# How a Three-Helix Minibinder Reads a Loop Surface on a Thioredoxin-Family Protein

The target is a thioredoxin family protein from *Microcella*; the sequence shown may be one domain of it. The binder is a 75-residue minibinder. Numbering runs sequentially along each chain.

Target sequence: MPEQITIEVVHIDECPNWAETAEDLRGLLAELGRDDLDVDVRRVTTGNEALAAGFAGSPTILIDGDDPFPHGEPTGELACRVYVTEAGLRGRPSREQLRALLAEHLGA

Starting design: HRHVNAFMRLMEIFPEYPGNIIDLFYEEFKGKLPEVDIVRVGNHLLEMMDAFANGDEVRFETHKAKALKILAAND

Predicted complex (target, then binder):
Amino acid sequence: MPEQITIEVVHIDECPNWAETAEDLRGLLAELGRDDLDVDVRRVTTGNEALAAGFAGSPTILIDGDDPFPHGEPTGELACRVYVTEAGLRGRPSREQLRALLAEHLGA
Amino acid sequence: HRHVNAFMRLMEIFPEYPGNIIDLFYEEFKGKLPEVDIVRVGNHLLEMMDAFANGDEVRFETHKAKALKILAAND
């Protein structure tokens, strides 16, 4: 049976990195032969929505409802997020970080 | 207070720095602080940059104080 996971990108409009993140996730799923899995994009506009969504800054990536990246404390603040990548501090995970994440969760 | 002093030197050049100050911040502090603190200060620095661009002196000083508190705790 193929692994079934939910993938969610939670974002605010003020932080545009979510679109490229979702695009990378979808491309990586296709590369892994798992284009059957959806990448759900969830926009939040209030602190209550952010807390309910498990938002830890935009973009937040949730795998089966859990944030796999370090330092992702849920917050009602509608703010951008900083990730430590191989290239330094960035406003999103790198494509390679997303690849490793998907490979880990899909058993590759 | 070596971490505080290093951060304040970055703040002296920030208004005129042509690149992204977050990269200089990371190069200065990577491997010198716990990663959680680098991320927390980095977030405050981004807020300071936005506040500066919008002339928001209160938000700038608020995040600066929070960044310095984290750095001082690591000195």
């Amino acid at each position: 049976m193929p692994e079934q996971i939910t993938i969610e990108v939670v974002h605010i409009d003020e932080c545009p990195n979510w679109a490229e993140t979702a695009e990378d996730l979808r491309g990586l799923l296709a590369e892994l032969g798992r284009d059957d899995l959806d990448v759900d994009v969830r926009r939040v506009t209030t602190g209550n929505e952010a807390l309910a969504a498990g938002f830890a800054g935009s973009p937040t990536i949730l795998i089966d409802g859990d944030d796999p990246f370090p330092h992702g404390e849920p917050t009602g603040e509608l703010a951008c997020r900083v990730y430590v990548t191989e290239a330094g501090l960035r406003g999103r995970p790198s494509r390679e970080q997303l690849r490793a994440l998907l490979a880990e969760h899909l058993g590759a | 207070h070596r971490h505080v002093n290093a951060f304040m030197r970055l703040m002296e050049i920030f208004p005129e720095y042509p690149g992204n100050i977050i990269d200089l911040f990371y190069e200065e502090f990577k491997g010198k602080l716990p990663e959680v603190d680098i991320v927390r200060v980095g977030n405050h620095l981004l807020e300071m940059m936005d506040a500066f661009a919008n002339g928001d002196e209160v938000r700038f000083e608020t995040h600066k104080a929070k960044a310095l508190k984290i750095l001082a705790a690591n000195d």

The binder lays helices 2 and 3 against target loops. From helix 2, Ile22, Phe25 and Tyr26 gather around the target's Leu89, Tyr26 also reaching Val84 and Gly88, while Asp23 forms a salt bridge with Arg90. From helix 3, Glu35 hydrogen-bonds to His71 and lies against Val84; Val36 and Val39 cover His71, Ile38 meets Leu89, and Asn43 and Leu46 rest on Val82.

Structures and outcomes alike are a prediction model's opinion of the interface, not laboratory measurements; whether any design really binds is unknown. Each mutant is compared with the reference, the best design so far.

## 1. F25W

In the F25W mutant, recognition of the target is predicted to be much poorer, and the reference stays as it is. Phe25, on helix 2, lies against the target's Leu89. With Trp25 the model no longer places the binder with confidence, so no new contacts can be read. Tryptophan keeps the aromatic character but is larger, and the likely problem is room beside Leu89.

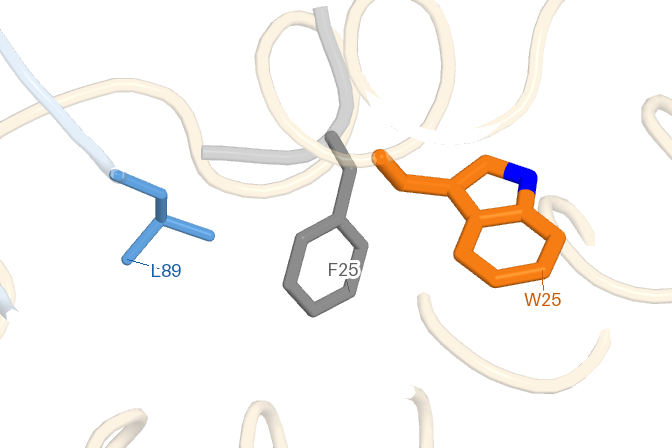
Close-up of F25W, with the old side chain in gray, the new one in orange and the target's Leu89 in blue. Throughout, dashed lines are the polar contacts of just the one model drawn; the text goes by what most predictions agree on, which may be fewer bonds.

## 2. E16K

For binding to the target, E16K is predicted to be beneficial, and it is carried forward into the reference. Position 16 is on helix 1, away from the interface: neither Glu16 nor Lys16 makes a steady contact with the target. The replacement turns a negative charge into a positive one, but the contacts do not explain the gain.

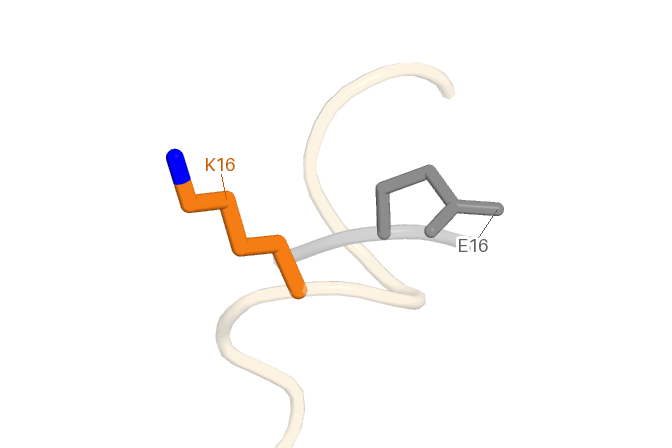
Close-up of E16K, where no target residue is close enough to be drawn.

## 3. N43D

With N43D in the sequence, predicted affinity is far lower; the replacement is dropped. In the reference, the side chain of Asn43, on helix 3, hydrogen-bonds to the backbone of the target's Cys80. Asp43 leaves the complex without a reliable predicted arrangement. The two side chains are nearly the same size, so the added negative charge is the probable cause.

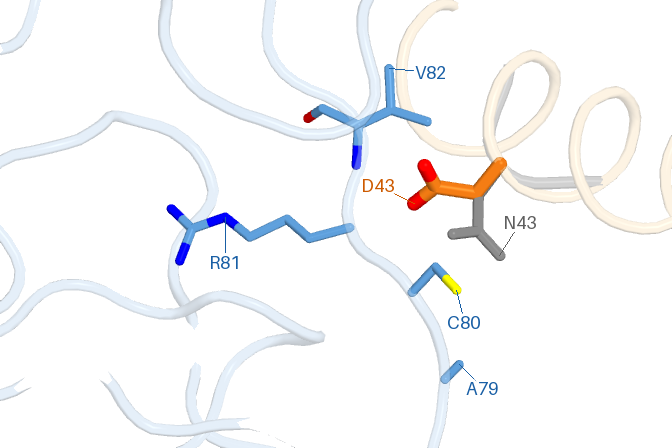
Close-up of N43D, laid onto the earlier design's pose, with the target's Ala79, Cys80, Arg81 and Val82.

## 4. I22D

I22D is tested next, and the computed affinity for the target worsens greatly, so the reference is kept. Ile22 is a helix 2 residue whose greasy side chain covers the target's Leu89. Asp22 gives no trustworthy binding arrangement. A charged group is poorly suited to a hydrophobic neighbor such as Leu89, which probably accounts for the loss.

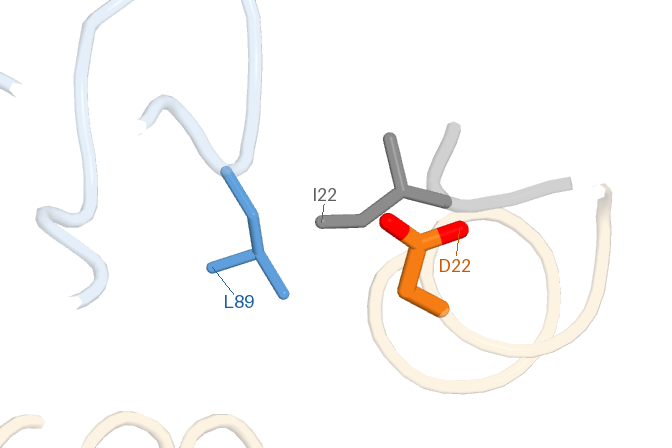
Close-up of I22D, with the target's Leu89.

## 5. V36T

In the V36T mutant, recognition of the target is predicted to be poorer, and the reference stands. Val36, on helix 3, lies against the target's His71, and Thr36 does the same. The two side chains are similar in size, but threonine swaps a methyl group for a hydroxyl. The added polarity may weaken this contact, although the contact itself survives.

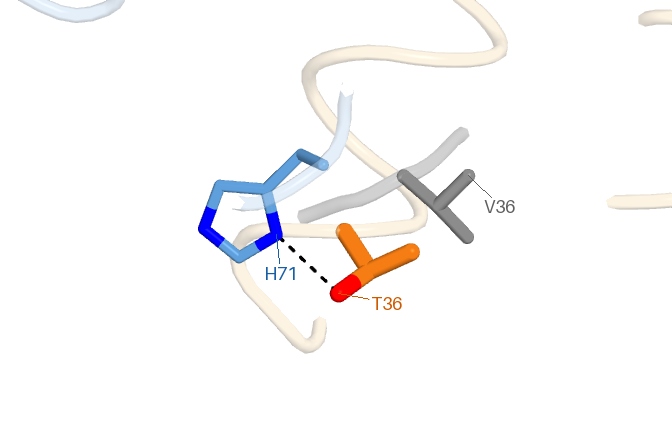
Close-up of V36T, with the target's His71.

## 6. F25Y

For binding to the target, F25Y is predicted to be detrimental, and it is not kept. Tyr25 still covers the target's Leu89, as Phe25 does. Elsewhere, Asn43 gains a side-chain hydrogen bond to the backbone of Val82 and Leu46 reaches Cys80, but Ile38 loses its contact with Leu89. Tyrosine adds a polar hydroxyl to the ring, which may suit this greasy spot less well than plain phenylalanine.

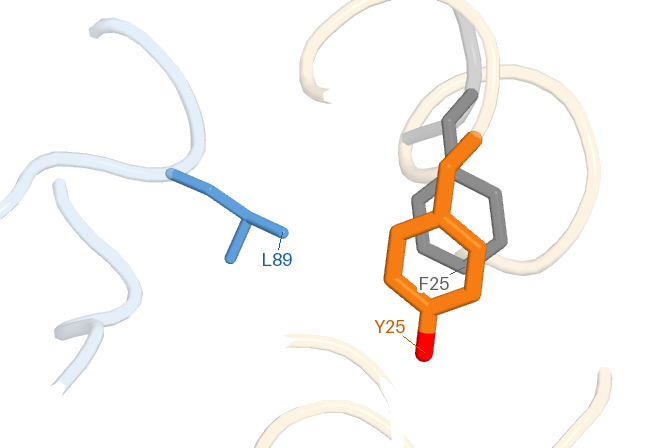
Close-up of F25Y, with the target's Leu89.

## 7. Y26N

With Y26N in the sequence, predicted affinity is far lower, and the reference is unchanged. Tyr26, on helix 2, spreads over the target's Val84, Gly88 and Leu89. Asn26 yields no dependable model of the complex. Asparagine is smaller, polar and has no ring, so it presumably cannot replace that broad hydrophobic cover.

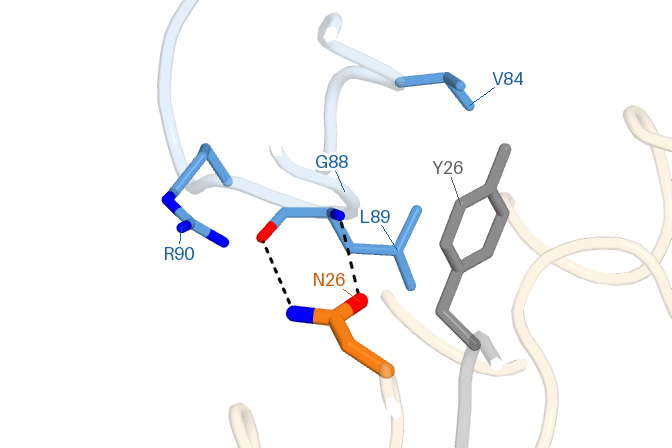
Close-up of Y26N, with the target's Val84, Gly88, Leu89 and Arg90.

## 8. Y26L

Y26L is tested at the same position, and the computed affinity for the target again worsens greatly; Tyr26 stays. Leucine is hydrophobic, unlike asparagine, yet the model still cannot settle the binder over Val84, Gly88 and Leu89. Greasiness alone therefore seems insufficient here. What both failed replacements lack is the aromatic ring, the likeliest shared reason.

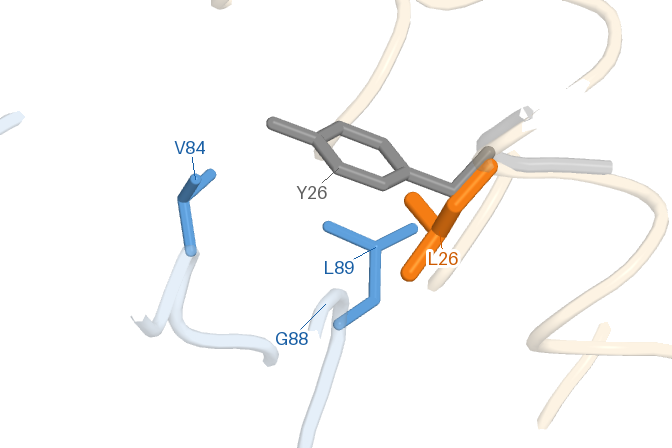
Close-up of Y26L, laid onto the earlier design's pose, with the target's Val84, Gly88 and Leu89.

## 9. V39F

In the V39F mutant, recognition of the target is predicted to be much poorer, and the reference is retained. Val39, on helix 3, makes only light contact with the target's His71, Val82 and Val84. Phe39 removes confidence in the binding arrangement. Phenylalanine is much bulkier, and the space facing this position is probably too small for it.

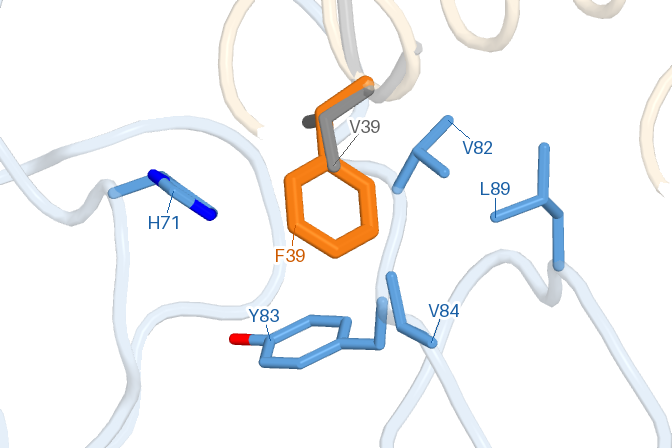
Close-up of V39F, laid onto the earlier design's pose, with the target's His71, Val82, Tyr83, Val84 and Leu89.

## 10. V39M

For binding to the target, V39M is predicted to be strongly detrimental, so Val39 remains. Methionine is flexible and has no ring, but it is longer than valine, and once more the complex cannot be modelled with confidence. Since Phe39 and Met39 are both larger than Val39, size is the simplest explanation that covers the pair.

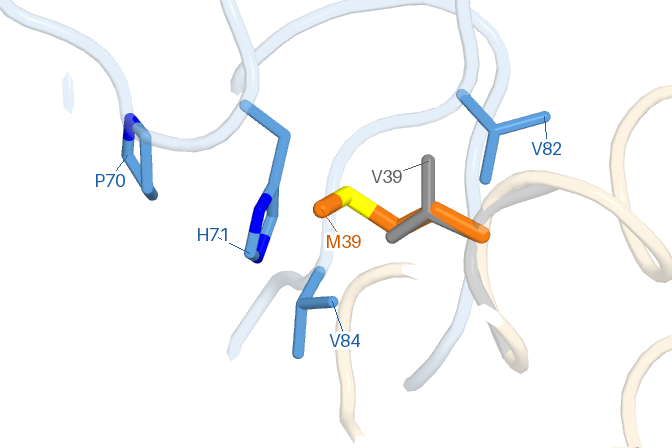
Close-up of V39M, laid onto the earlier design's pose, with the target's Pro70, His71, Val82 and Val84.

## 11. L46I

With L46I in the sequence, predicted affinity is far lower, and the replacement is discarded. Leu46, on helix 3, rests against the target's Val82. Ile46 has the same atoms and the same hydrophobic character, yet the predicted arrangement is no longer reliable. Isoleucine branches closer to the backbone, so side-chain shape may matter here, but the contacts offer no direct proof.

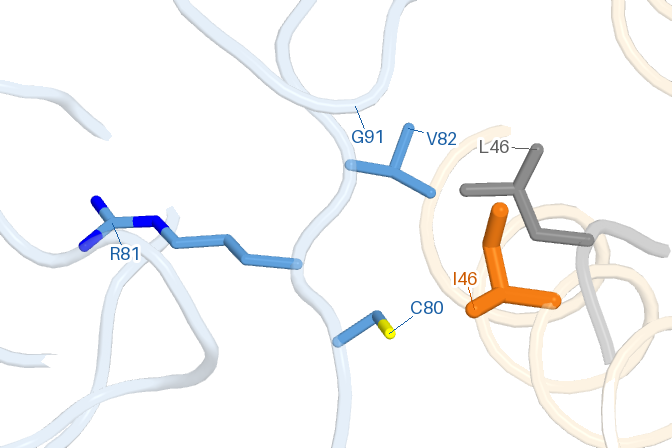
Close-up of L46I, with the target's Cys80, Arg81, Val82 and Gly91.

## 12. I22L

I22L is tested next, and the computed affinity for the target improves; Leu22 joins the reference. Both Ile22 and Leu22 cover the target's Leu89, so that contact does not explain the gain. Other changes accompany it: Arg40 forms a salt bridge with Glu73, Asn43 hydrogen-bonds through its side chain to the backbone of Val82, and Leu46 reaches Cys80. These may contribute.

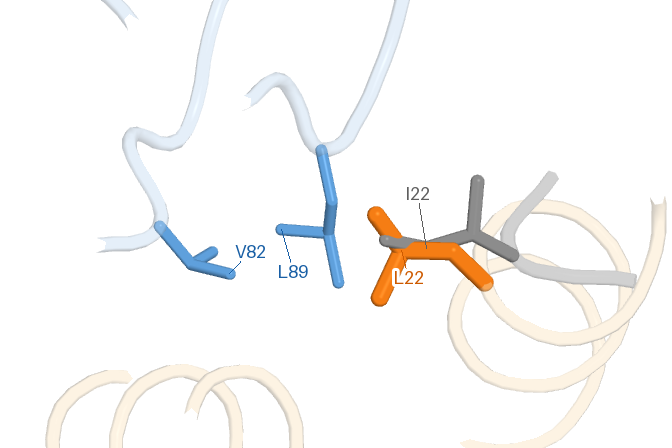
Close-up of I22L, with the target's Val82 and Leu89.

## 13. V36T

In the V36T mutant, now built on the newer reference, recognition of the target is predicted to be much poorer, and Val36 stays. Thr36 again keeps its place against the target's His71, but the salt bridge between the binder's Arg40 and the target's Glu73 disappears. As before, the extra polarity at position 36 is a plausible cause; the lost salt bridge may add to it.

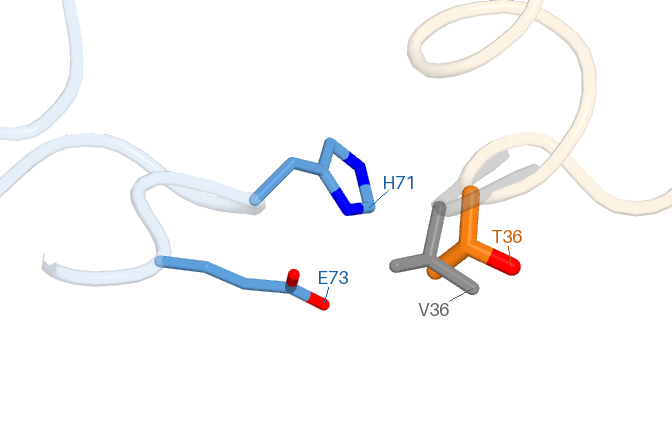
Close-up of V36T, with the target's His71 and Glu73.

## 14. E47Q

For binding to the target, E47Q is predicted to be beneficial, and Gln47 enters the reference. Glu47, on helix 3, only grazes the target's Ala79 and Cys80, whereas Gln47 hydrogen-bonds to Glu77. Removing a negative charge near the acidic Glu77 probably helps. Nearby contacts shift too: Glu35 gives up its hydrogen bond to His71 and lies on Pro70, while Val39 leaves His71 for Pro70 and Val82.

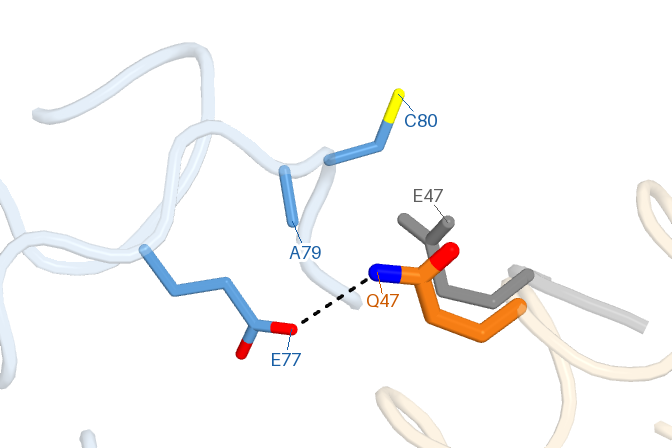
Close-up of E47Q, with the target's Glu77, Ala79 and Cys80.

## 15. I38T

With I38T in the sequence, predicted affinity is far lower, and Ile38 is kept. Ile38, on helix 3, lies firmly against the target's Leu89; Thr38 scarcely meets it. The hydrogen bond from Gln47 to Glu77 is lost as well. Threonine is smaller and more polar, which likely leaves Leu89 less well covered.

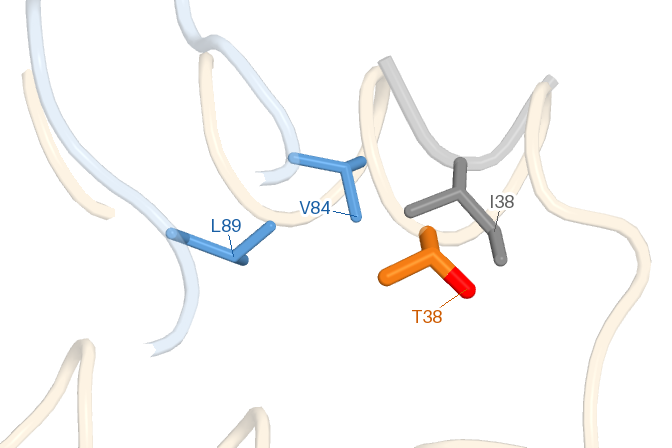
Close-up of I38T, with the target's Val84 and Leu89.

## 16. N43L

N43L is tested on the current reference, and the computed affinity for the target worsens greatly; Asn43 stays. Asn43 lies against the target's Arg81 and hydrogen-bonds through its side chain to the backbone of Val82. Leu43 covers Val82 instead but cannot form that bond. Leu22 also loses Val82, and Glu35 and Val39 lose Pro70. The missing polar group is the likely root of the loss.

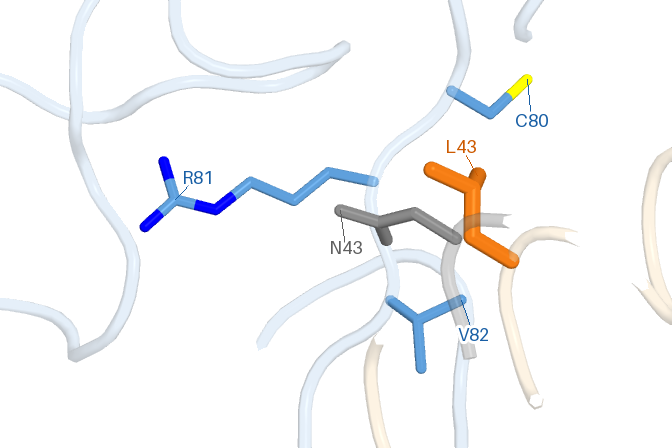
Close-up of N43L, with the target's Cys80, Arg81 and Val82.

## The final design

The best design carries E16K, I22L and E47Q, and is predicted to bind far better than the starting design.

Final design: HRHVNAFMRLMEIFPKYPGNILDLFYEEFKGKLPEVDIVRVGNHLLQMMDAFANGDEVRFETHKAKALKILAAND

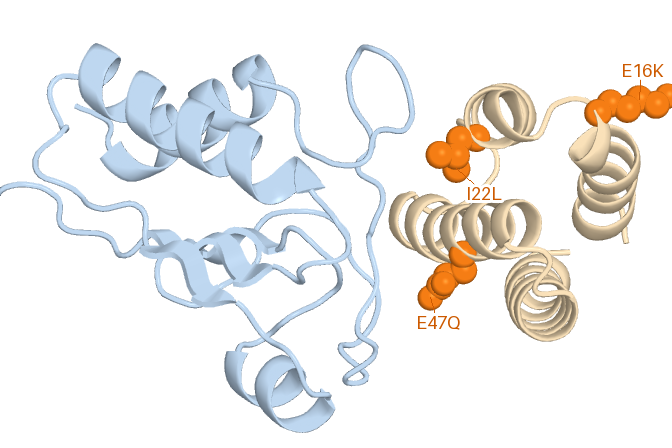
The whole final complex, with the target in pale blue, the binder in pale orange and the side chains that differ from the start as orange spheres.

## What this target wants from a binder

The predictions favor a hydrophobic cluster around the target's Leu89. Position 22 favors leucine over isoleucine and rejects aspartate. Position 25 favors phenylalanine over both tryptophan and tyrosine. Position 26 favors tyrosine, with neither asparagine nor leucine a substitute, and position 38 favors isoleucine over threonine.

Along the rest of helix 3, the predictions favor valine at position 36, where threonine does worse in two backgrounds, and compact valine at 39, where larger side chains fail. Leucine is preferred to isoleucine at 46. Position 43 needs a neutral, polar side chain: asparagine reaches the target's backbone, while aspartate and leucine both fare badly. Near Glu77, neutral glutamine at 47 is preferred to glutamate.

Asp23, paired with Arg90, and Glu35, near Pro70 and Val84, also belong to the final interface, but neither was varied, so their importance is untested. The benefit of lysine at 16 remains unexplained by contacts.

What to avoid, then, is charge or added polarity against Leu89, extra bulk at positions 25 and 39, and the loss of the ring at 26 or the polar group at 43.